# Edits to a nanobody against a HotDog ACOT-type domain-containing protein

The target, a HotDog ACOT-type domain-containing protein: MAKSPHDHSELPDPADLGILTTAMPADTNPSGDIFGGWLMSQMDLAAGNIAARVSKGRVATIAVDGMVFLTPVQVGDEVTVYAKLVSVGRTSMKMKVDAYRRPREGEEKTRVTEGIFTFVAIDDMGRPRPVQG

The starting nanobody, numbered sequentially rather than by an antibody scheme: EVQLVESGGGVVQPGGSLRLSCAASGFNLLLYAMSWVRQAPGKGPEWVSSILALRGTTMYADSVKGRFTISRDNSKNTLYLQMNSLRPEDTALYYCAKDAIPDEVPERSSQGTLVTVSS

This is the structural model for those sequences.
Amino acid sequence: MAKSPHDHSELPDPADLGILTTAMPADTNPSGDIFGGWLMSQMDLAAGNIAARVSKGRVATIAVDGMVFLTPVQVGDEVTVYAKLVSVGRTSMKMKVDAYRRPREGEEKTRVTEGIFTFVAIDDMGRPRPVQG
Amino acid sequence: EVQLVESGGGVVQPGGSLRLSCAASGFNLLLYAMSWVRQAPGKGPEWVSSILALRGTTMYADSVKGRFTISRDNSKNTLYLQMNSLRPEDTALYYCAKDAIPDEVPERSSQGTLVTVSS
């Protein structure tokens, strides 16, 4: 059964929202397109903020797996990034990260990127530390 | 297929310098933490340095901090280790590793490059 174009039932839990921002002309590459690196940095920031809260301290990105770019982001789009903790190791955390775009004048959100970000908890000297500890 | 090929090793006097390279293929170097690991003759492997995914935060073992610099060139998909002020105790087989958690020794998947520091 096909869902209506305005069905939002597949959006992540609002509690997982890490970043809400607007793609601006300054975020474009020389061709005028929103830079994929900018989008990836937004995903990293959103997931990193949650990982830092979970581990109560500094974190750093170890890996980005399964990165998929589904739909371009346009200048003026509202970009929402959701990050959900999916596993916790001794020093590491895996986050499922999803990014959506919504046209400035519209209601429909479209998934533009997803990936799995792995963070390591680190101490003030930059060394790995236990997530709970 | 993921491949890592190290080069730049050799024989150098104490106080000298070497630059190691690790050419990576089969994956985008930017997206994964990369490490240098060394193994001295008759000893177990020792983590040396890491550069983390994306922003490229660097980390170093205390024994090399201030003397070694890890870096990467994403356009060439190549990792580097600049080794300065070399000491005899730096003598080891050096290899790079993908998906390395800093301060941990990953499973070795490459041949490495030999560095010998001696008078």

All structures and binding outcomes here are predicted by computation, and none comes from an experiment.

## Tyr32→Phe and Asp103→Asn

With the starting nanobody as the parent sequence, what do two conservative edits, Tyr32→Phe and Asp103→Asn, do?

Result: Predicted binding is reduced. In the parent sequence, Tyr32 lies against target Ala63 and hydrogen-bonds to target Asp65, while Asp103 touches target Pro128. Phenylalanine lacks the hydroxyl and asparagine the charge, but the mutant cannot be placed reliably, and either edit could be responsible.

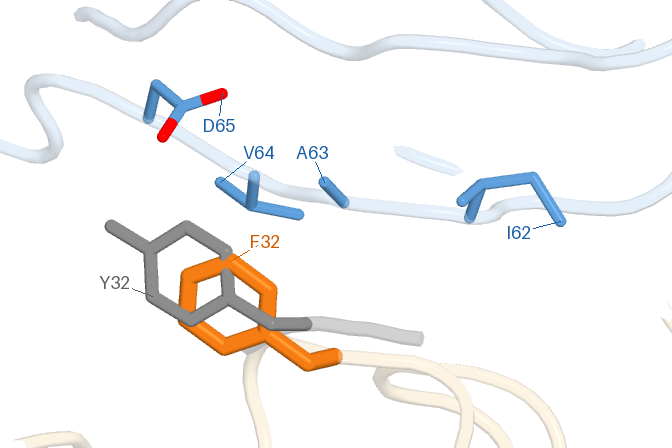
Tyr32→Phe near target Ile62 to Asp65, with the old side chain gray, the new one orange and target residues blue. The close-ups each come from a single predicted structure, whose polar contacts are dashed; only those that persist from model to model count as bonds in the text.

## Ala33→Tyr

What happens when Ala33→Tyr replaces a methyl group with an aromatic side chain?

Result: The mutant scores far below the parent sequence. Binder Ala33 rests against target Ile62, a strand residue, and their backbones share a hydrogen bond. No dependable binding mode emerges with tyrosine, probably because such close backbones leave little room for a ring.

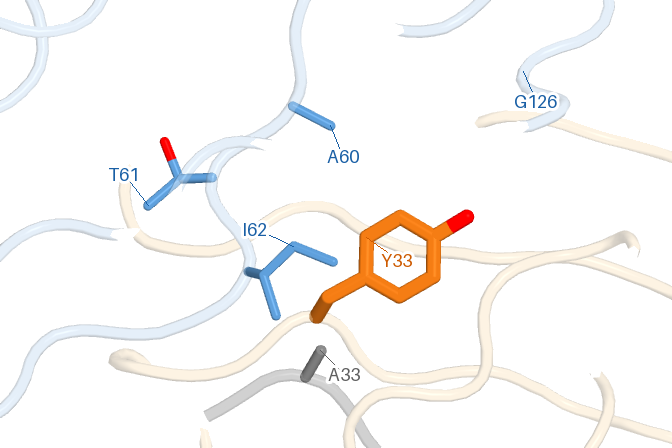
Ala33→Tyr with target Ala60, Thr61, Ile62 and Gly126.

## Tyr32→Leu and Pro102→Arg

How does the binder fare with Tyr32→Leu and Pro102→Arg together?

Result: The pair is predicted to be deleterious. Leucine cannot make the hydrogen bond from binder Tyr32 to target Asp65, and a flexible, charged arginine replaces the proline that meets target Pro128. The mutant's placement is uncertain, and the two effects cannot be separated.

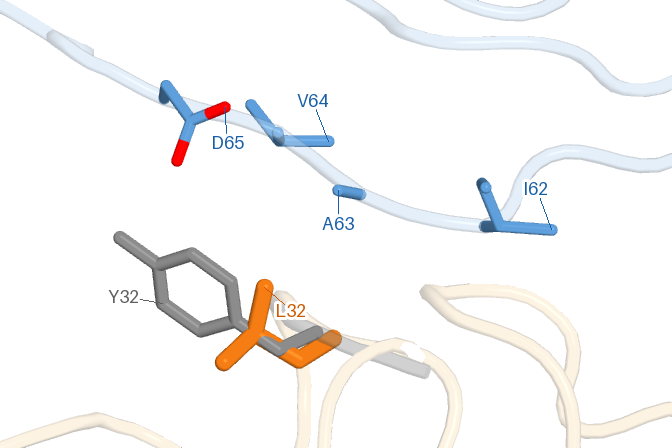
Tyr32→Leu beside target Ile62 to Asp65.

## Arg55→Gly

Does it matter if Arg55→Gly removes a side chain altogether?

Result: This mutant comes out behind in the prediction. Binder Arg55 forms a salt bridge with Asp44 on a target helix, and with glycine the complex is poorly defined. Losing the charge pair is a likely cause, though a looser backbone may contribute.

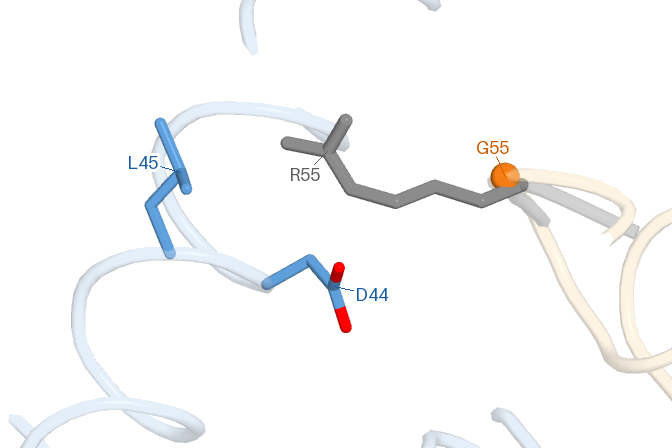
Arg55→Gly with target Asp44 and Leu45.

## Leu54→Asn and Ala100→Glu

What follows when Leu54→Asn and Ala100→Glu make two binder positions polar?

Result: Predicted binding is greatly reduced, and no clear binding mode remains. In the parent sequence, Leu54 nestles against target Asp44, Thr61 and Val64, whereas Ala100 has no consistent partner. That suggests lost hydrophobic packing at 54, although the added charge at 100 cannot be ruled out.

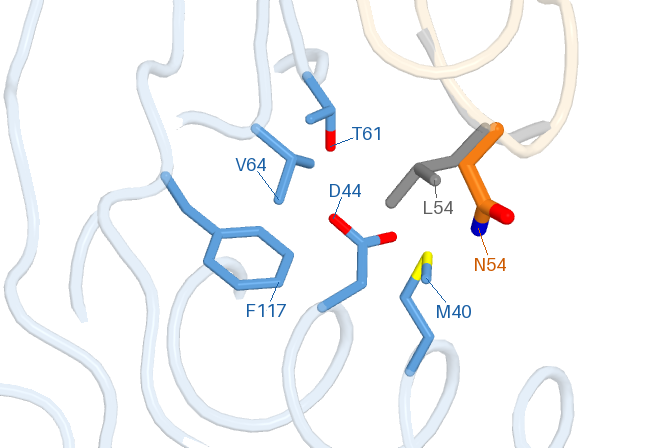
Leu54→Asn, laid onto the parent sequence's pose, among target Met40, Asp44, Thr61, Val64 and Phe117.

## Tyr32→Arg

Tyr32→Arg puts a positive charge near target Asp65. How does the prediction respond?

Result: The edit is predicted to be roughly neutral. Tyrosine's packing and its hydrogen bond to target Asp65 give way to a salt bridge with that residue and a hydrogen bond to the backbone of target Val64. Binder Ile101 also gains contact with target Ile62, while binder Asp103 leaves target Pro128. Gains and losses may cancel, and Tyr32 stays.

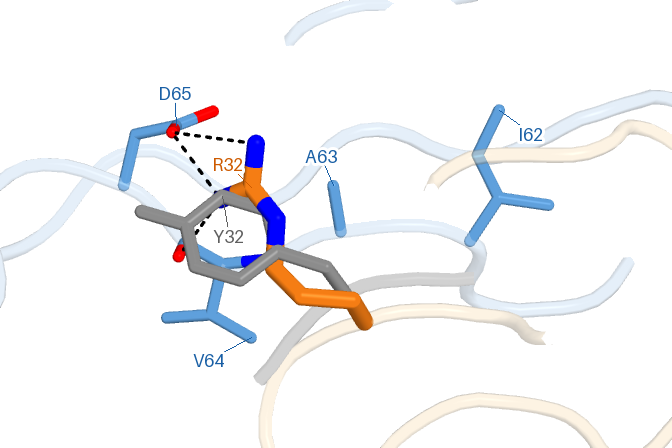
Tyr32→Arg alongside target Ile62 to Asp65.

## Leu52→Phe

What comes of Leu52→Phe, which exchanges one hydrophobic side chain for a larger one?

Result: Predicted binding is greatly improved, and Phe52 enters the parent sequence. Leucine touches only target Ala60, but the ring reaches Ala60, Thr61, Ile62 and Val120. It probably covers this largely nonpolar strand surface more completely. As in the previous mutant, binder Ile101 meets target Ile62 and binder Asp103 leaves target Pro128, so those shifts alone are unlikely to explain the gain.

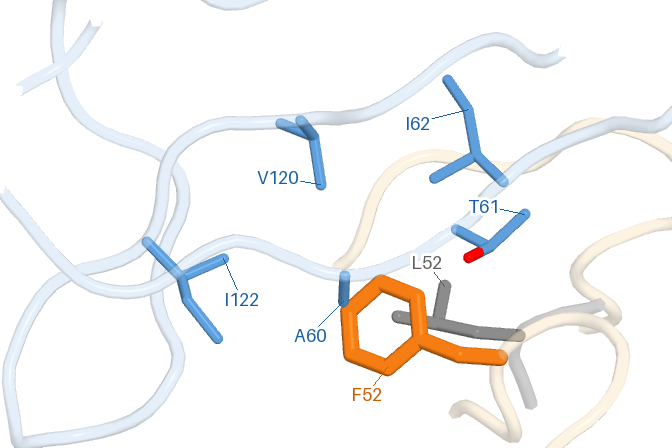
Leu52→Phe with target Ala60, Thr61, Ile62, Val120 and Ile122.

## Tyr32→His and Ile101→Val

With Phe52 in place, what is the effect of two smaller side chains, from Tyr32→His and Ile101→Val?

Result: The mutant scores above the parent sequence, and both edits are carried forward. Binder His32 only grazes target Ile62 to Asp65, giving up tyrosine's hydrogen bond. Binder Val101 touches target Ile62 and Pro128, just as isoleucine does. These contacts do not explain the gain, and neither edit can be credited alone.

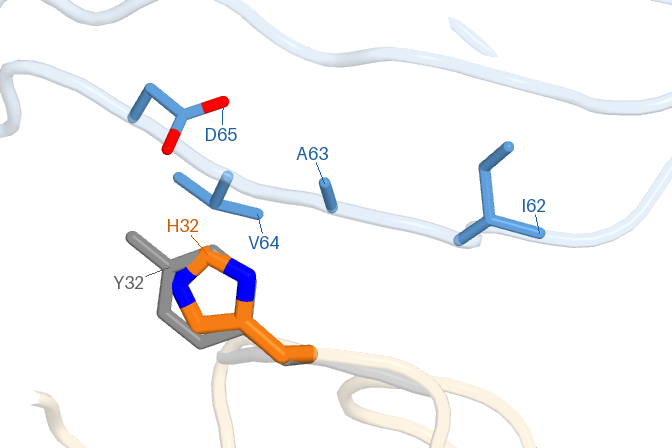
Tyr32→His next to target Ile62 to Asp65.

## Met59→Trp and Asp103→Tyr

How does the interface respond to two new aromatic residues, from Met59→Trp and Asp103→Tyr?

Result: The pair is predicted to be beneficial and joins the parent sequence. Where methionine meets only target Gly126, tryptophan spreads across Arg58, Asp124, Met125 and Gly126. Aspartate hardly reaches target Arg127, whereas tyrosine lies against Gly126 and Arg127 and hydrogen-bonds to the Met125 backbone. Binder Pro102 also gains contact with target Gly126. Broader coverage of this target loop plausibly helps, though each edit's share is unknown.

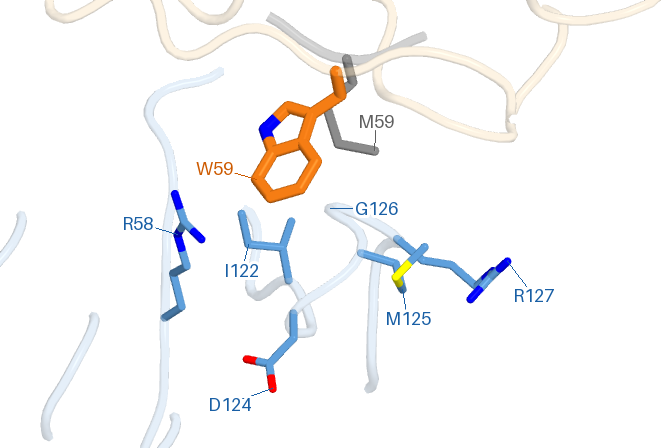
Met59→Trp with target Arg58, Ile122 and Asp124 to Arg127.

## Leu31→Phe

Does enlarging another binder leucine, through Leu31→Phe, make a difference?

Result: Predicted binding is essentially unchanged, and Leu31 stays. Both residues touch target Met40 and Val64 and form a backbone hydrogen bond with Val64. The ring finds no additional partner here, which may be why its bulk adds nothing.

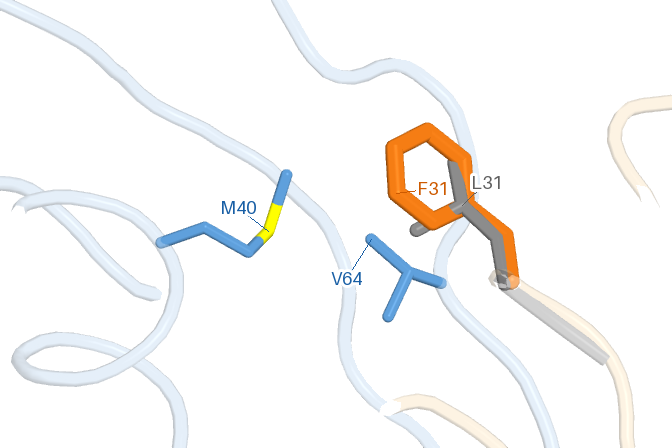
Leu31→Phe beside target Met40 and Val64.

## Ala33→Tyr in the current parent sequence

How does Ala33→Tyr behave now that several other binder positions have changed?

Result: The mutant falls far behind in the prediction. Alanine still provides close packing and a backbone hydrogen bond to target Ile62, and tyrosine again leaves the binder without a reliable placement. The same outcome in two backgrounds supports the idea that space here is tight.

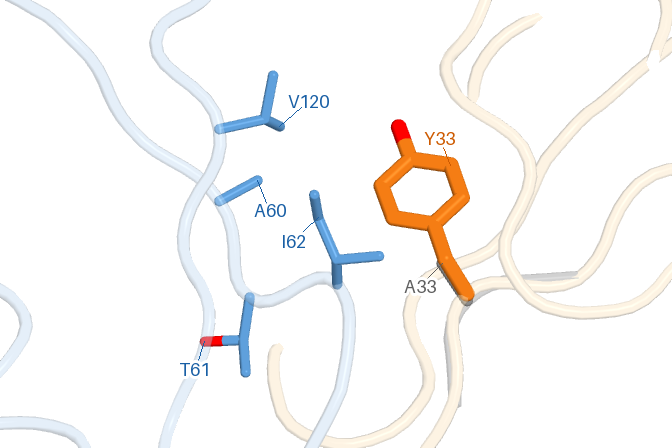
Ala33→Tyr, laid onto the parent sequence's pose, with target Ala60, Thr61, Ile62 and Val120.

## Leu54→Asp and Tyr103→Gln

What do Leu54→Asp and Tyr103→Gln do in combination?

Result: They are predicted to be strongly deleterious, and the modelled complex is unreliable. In the parent sequence, Leu54 sits among target Met40, Asp44, Val64 and Phe117. Aspartate would bring a negative charge into a mostly hydrophobic site that already holds an acid, which is probably costly. Removing the binder's Tyr103 ring from target Gly126 and Arg127 may add to the loss.

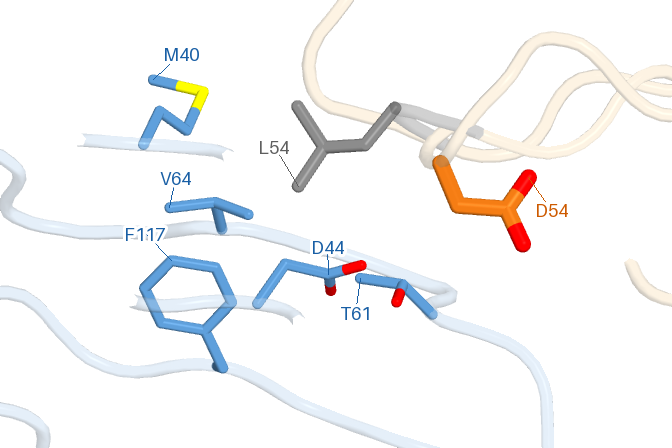
Leu54→Asp among target Met40, Asp44, Thr61, Val64 and Phe117.

## Leu31→Thr and Pro102→Thr

Where does a mutant carrying Leu31→Thr and Pro102→Thr rank?

Result: It scores about level with the parent sequence, and neither edit is kept. Binder Thr31 retains leucine's contacts with target Met40 and Val64, including the backbone hydrogen bond. Binder Thr102 trades proline's packing against target Gly126 for a hydrogen bond to that residue's backbone, apparently an even exchange.

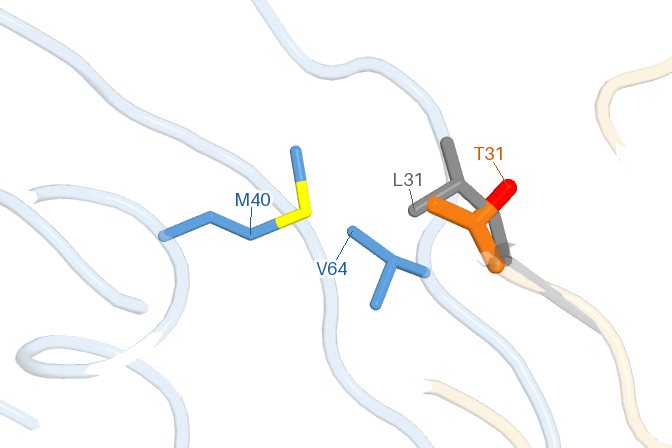
Leu31→Thr with target Met40 and Val64.

## Trp59→Tyr

What happens when Trp59→Tyr swaps one aromatic side chain for another?

Result: The edit is predicted to be about neutral, so Trp59 remains. Tyrosine keeps the contacts with target Met125 and Gly126 but loses those with Arg58 and Asp124. This suggests that tryptophan's extra reach is dispensable in this background.

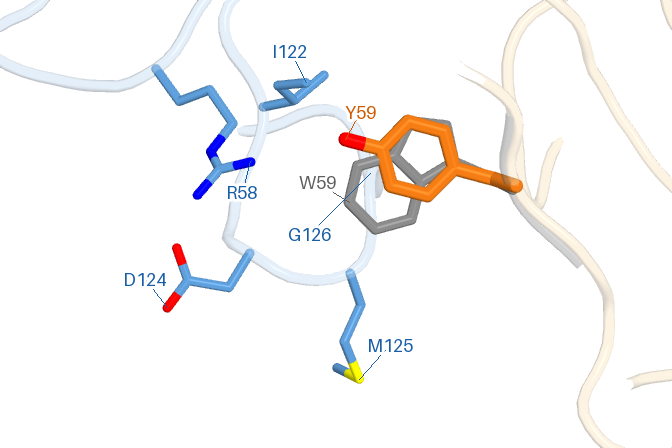
Trp59→Tyr near target Arg58, Ile122 and Asp124 to Gly126.

## Leu31→Asn

How does a polar amide, introduced by Leu31→Asn, compare with leucine?

Result: Predicted binding is about the same, and the edit is not adopted. Asparagine loses touch with target Met40 but keeps the packing and backbone hydrogen bond with target Val64. Every residue tried at binder position 31 preserves that bond, so the backbone seems to matter more than the side chain.

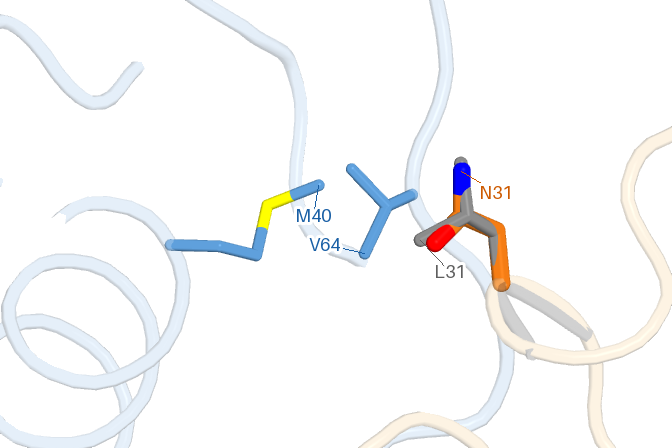
Leu31→Asn alongside target Met40 and Val64.

## Leu31→Phe and Tyr103→Glu

What is the outcome when Leu31→Phe is paired with Tyr103→Glu, an acid near target Arg127?

Result: The mutant scores below the parent sequence. Binder Phe31 keeps leucine's contacts and adds target Met67. Binder Glu103 touches target Arg127 without forming a salt bridge, and it loses tyrosine's hydrogen bond to target Met125 and contact with Gly126. Since Leu31→Phe alone is neutral, the edit at 103 is the likely cause.

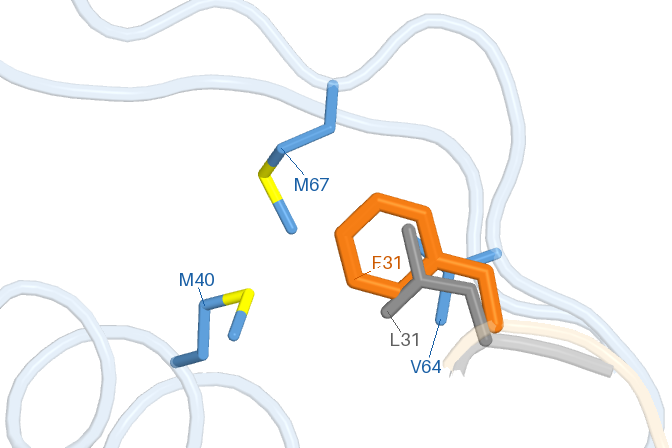
Leu31→Phe with target Met40, Val64 and Met67.

## Arg55→Asn and Tyr103→Thr

How do two short polar side chains, from Arg55→Asn and Tyr103→Thr, affect the binder?

Result: Predicted binding is reduced. Binder Asn55 only brushes target Asp44, where arginine makes a salt bridge. Binder Thr103 still meets target Arg127 but no longer holds Met125 or Gly126, and binder Leu31 slips away from target Met40. Both edits remove interactions, so either or both may account for the drop.

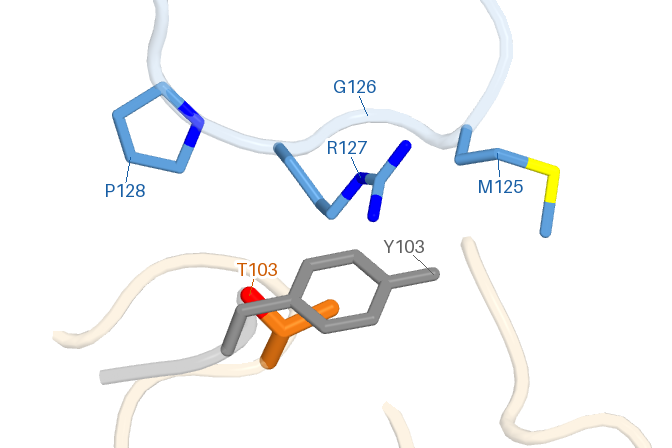
Tyr103→Thr beside target Met125 to Pro128.

## Trp59→Tyr and Pro102→Ile

What does Trp59→Tyr do when Pro102→Ile accompanies it?

Result: The pair comes out behind in the prediction. Binder Tyr59 touches target Met125 and Gly126 and hydrogen-bonds to Arg58, but lacks tryptophan's contact with Asp124. Isoleucine meets target Gly126 as proline does, yet neighbouring binder Val101 loses target Ile62. Because Trp59→Tyr alone is neutral, isoleucine or the combination may unsettle the binder's loop. Threonine is tolerated at 102 in another pair, so proline itself does not seem essential.

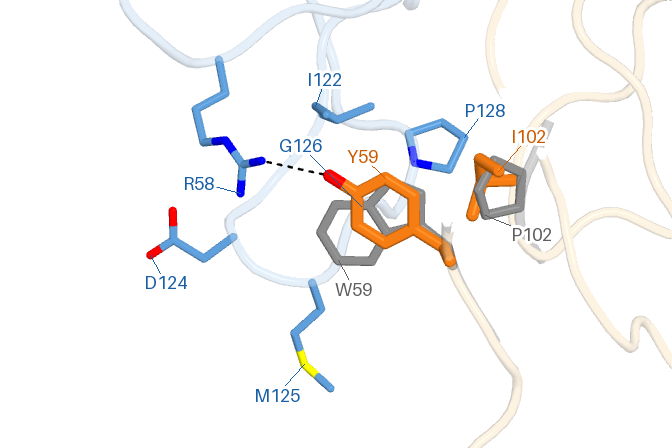
Trp59→Tyr and Pro102→Ile with target Arg58, Ile122, Asp124 to Gly126, and Pro128.

## The final design and what the target favors

The best design carries Leu52→Phe, Tyr32→His, Ile101→Val, Met59→Trp and Asp103→Tyr. It scores far above the starting nanobody, and its interface is predicted with confidence.

Its sequence: EVQLVESGGGVVQPGGSLRLSCAASGFNLLLHAMSWVRQAPGKGPEWVSSIFALRGTTWYADSVKGRFTISRDNSKNTLYLQMNSLRPEDTALYYCAKDAVPYEVPERSSQGTLVTVSS

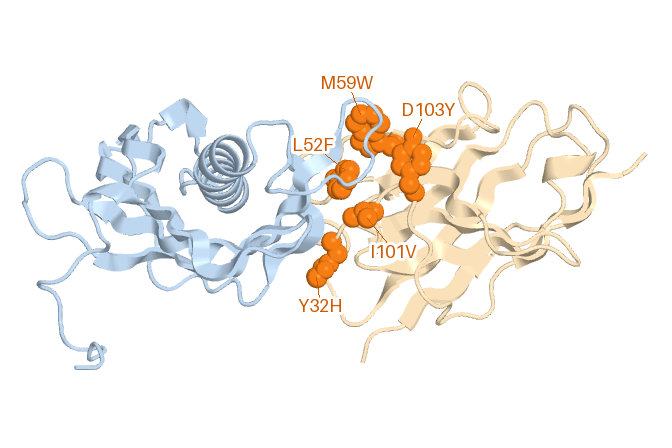
The whole final complex, with the target pale blue, the binder pale orange and side chains that differ from the start as orange spheres.

The predictions favor a binder that lays its backbone against a target strand, with hydrogen bonds from binder positions 31, 33 and 53 to target Val64, Ile62 and Thr61, respectively. Alanine suits the close approach at 33. Position 31 accepts varied side chains, and 32 need not hydrogen-bond to target Asp65.

Around that strand, the predictions favor phenylalanine at binder position 52, which in the final design covers target Ala60, Val120 and Ile122. They also favor a hydrophobic leucine at 54, among target Met40, Val64 and Phe117, and a positive arginine at 55, opposite target Asp44. Along the target loop from Asp124 to Pro128, the preferred binder residues are tryptophan or tyrosine at 59 and tyrosine at 103, with further packing from Val101, Pro102 and Glu104.

The largest predicted losses come with a bulky ring at binder position 33 and with pairs of edits that make 54 polar or acidic. The predictions also argue against giving up the salt bridge at 55, replacing Tyr103 with a smaller polar residue, or combining isoleucine at 102 with tyrosine at 59.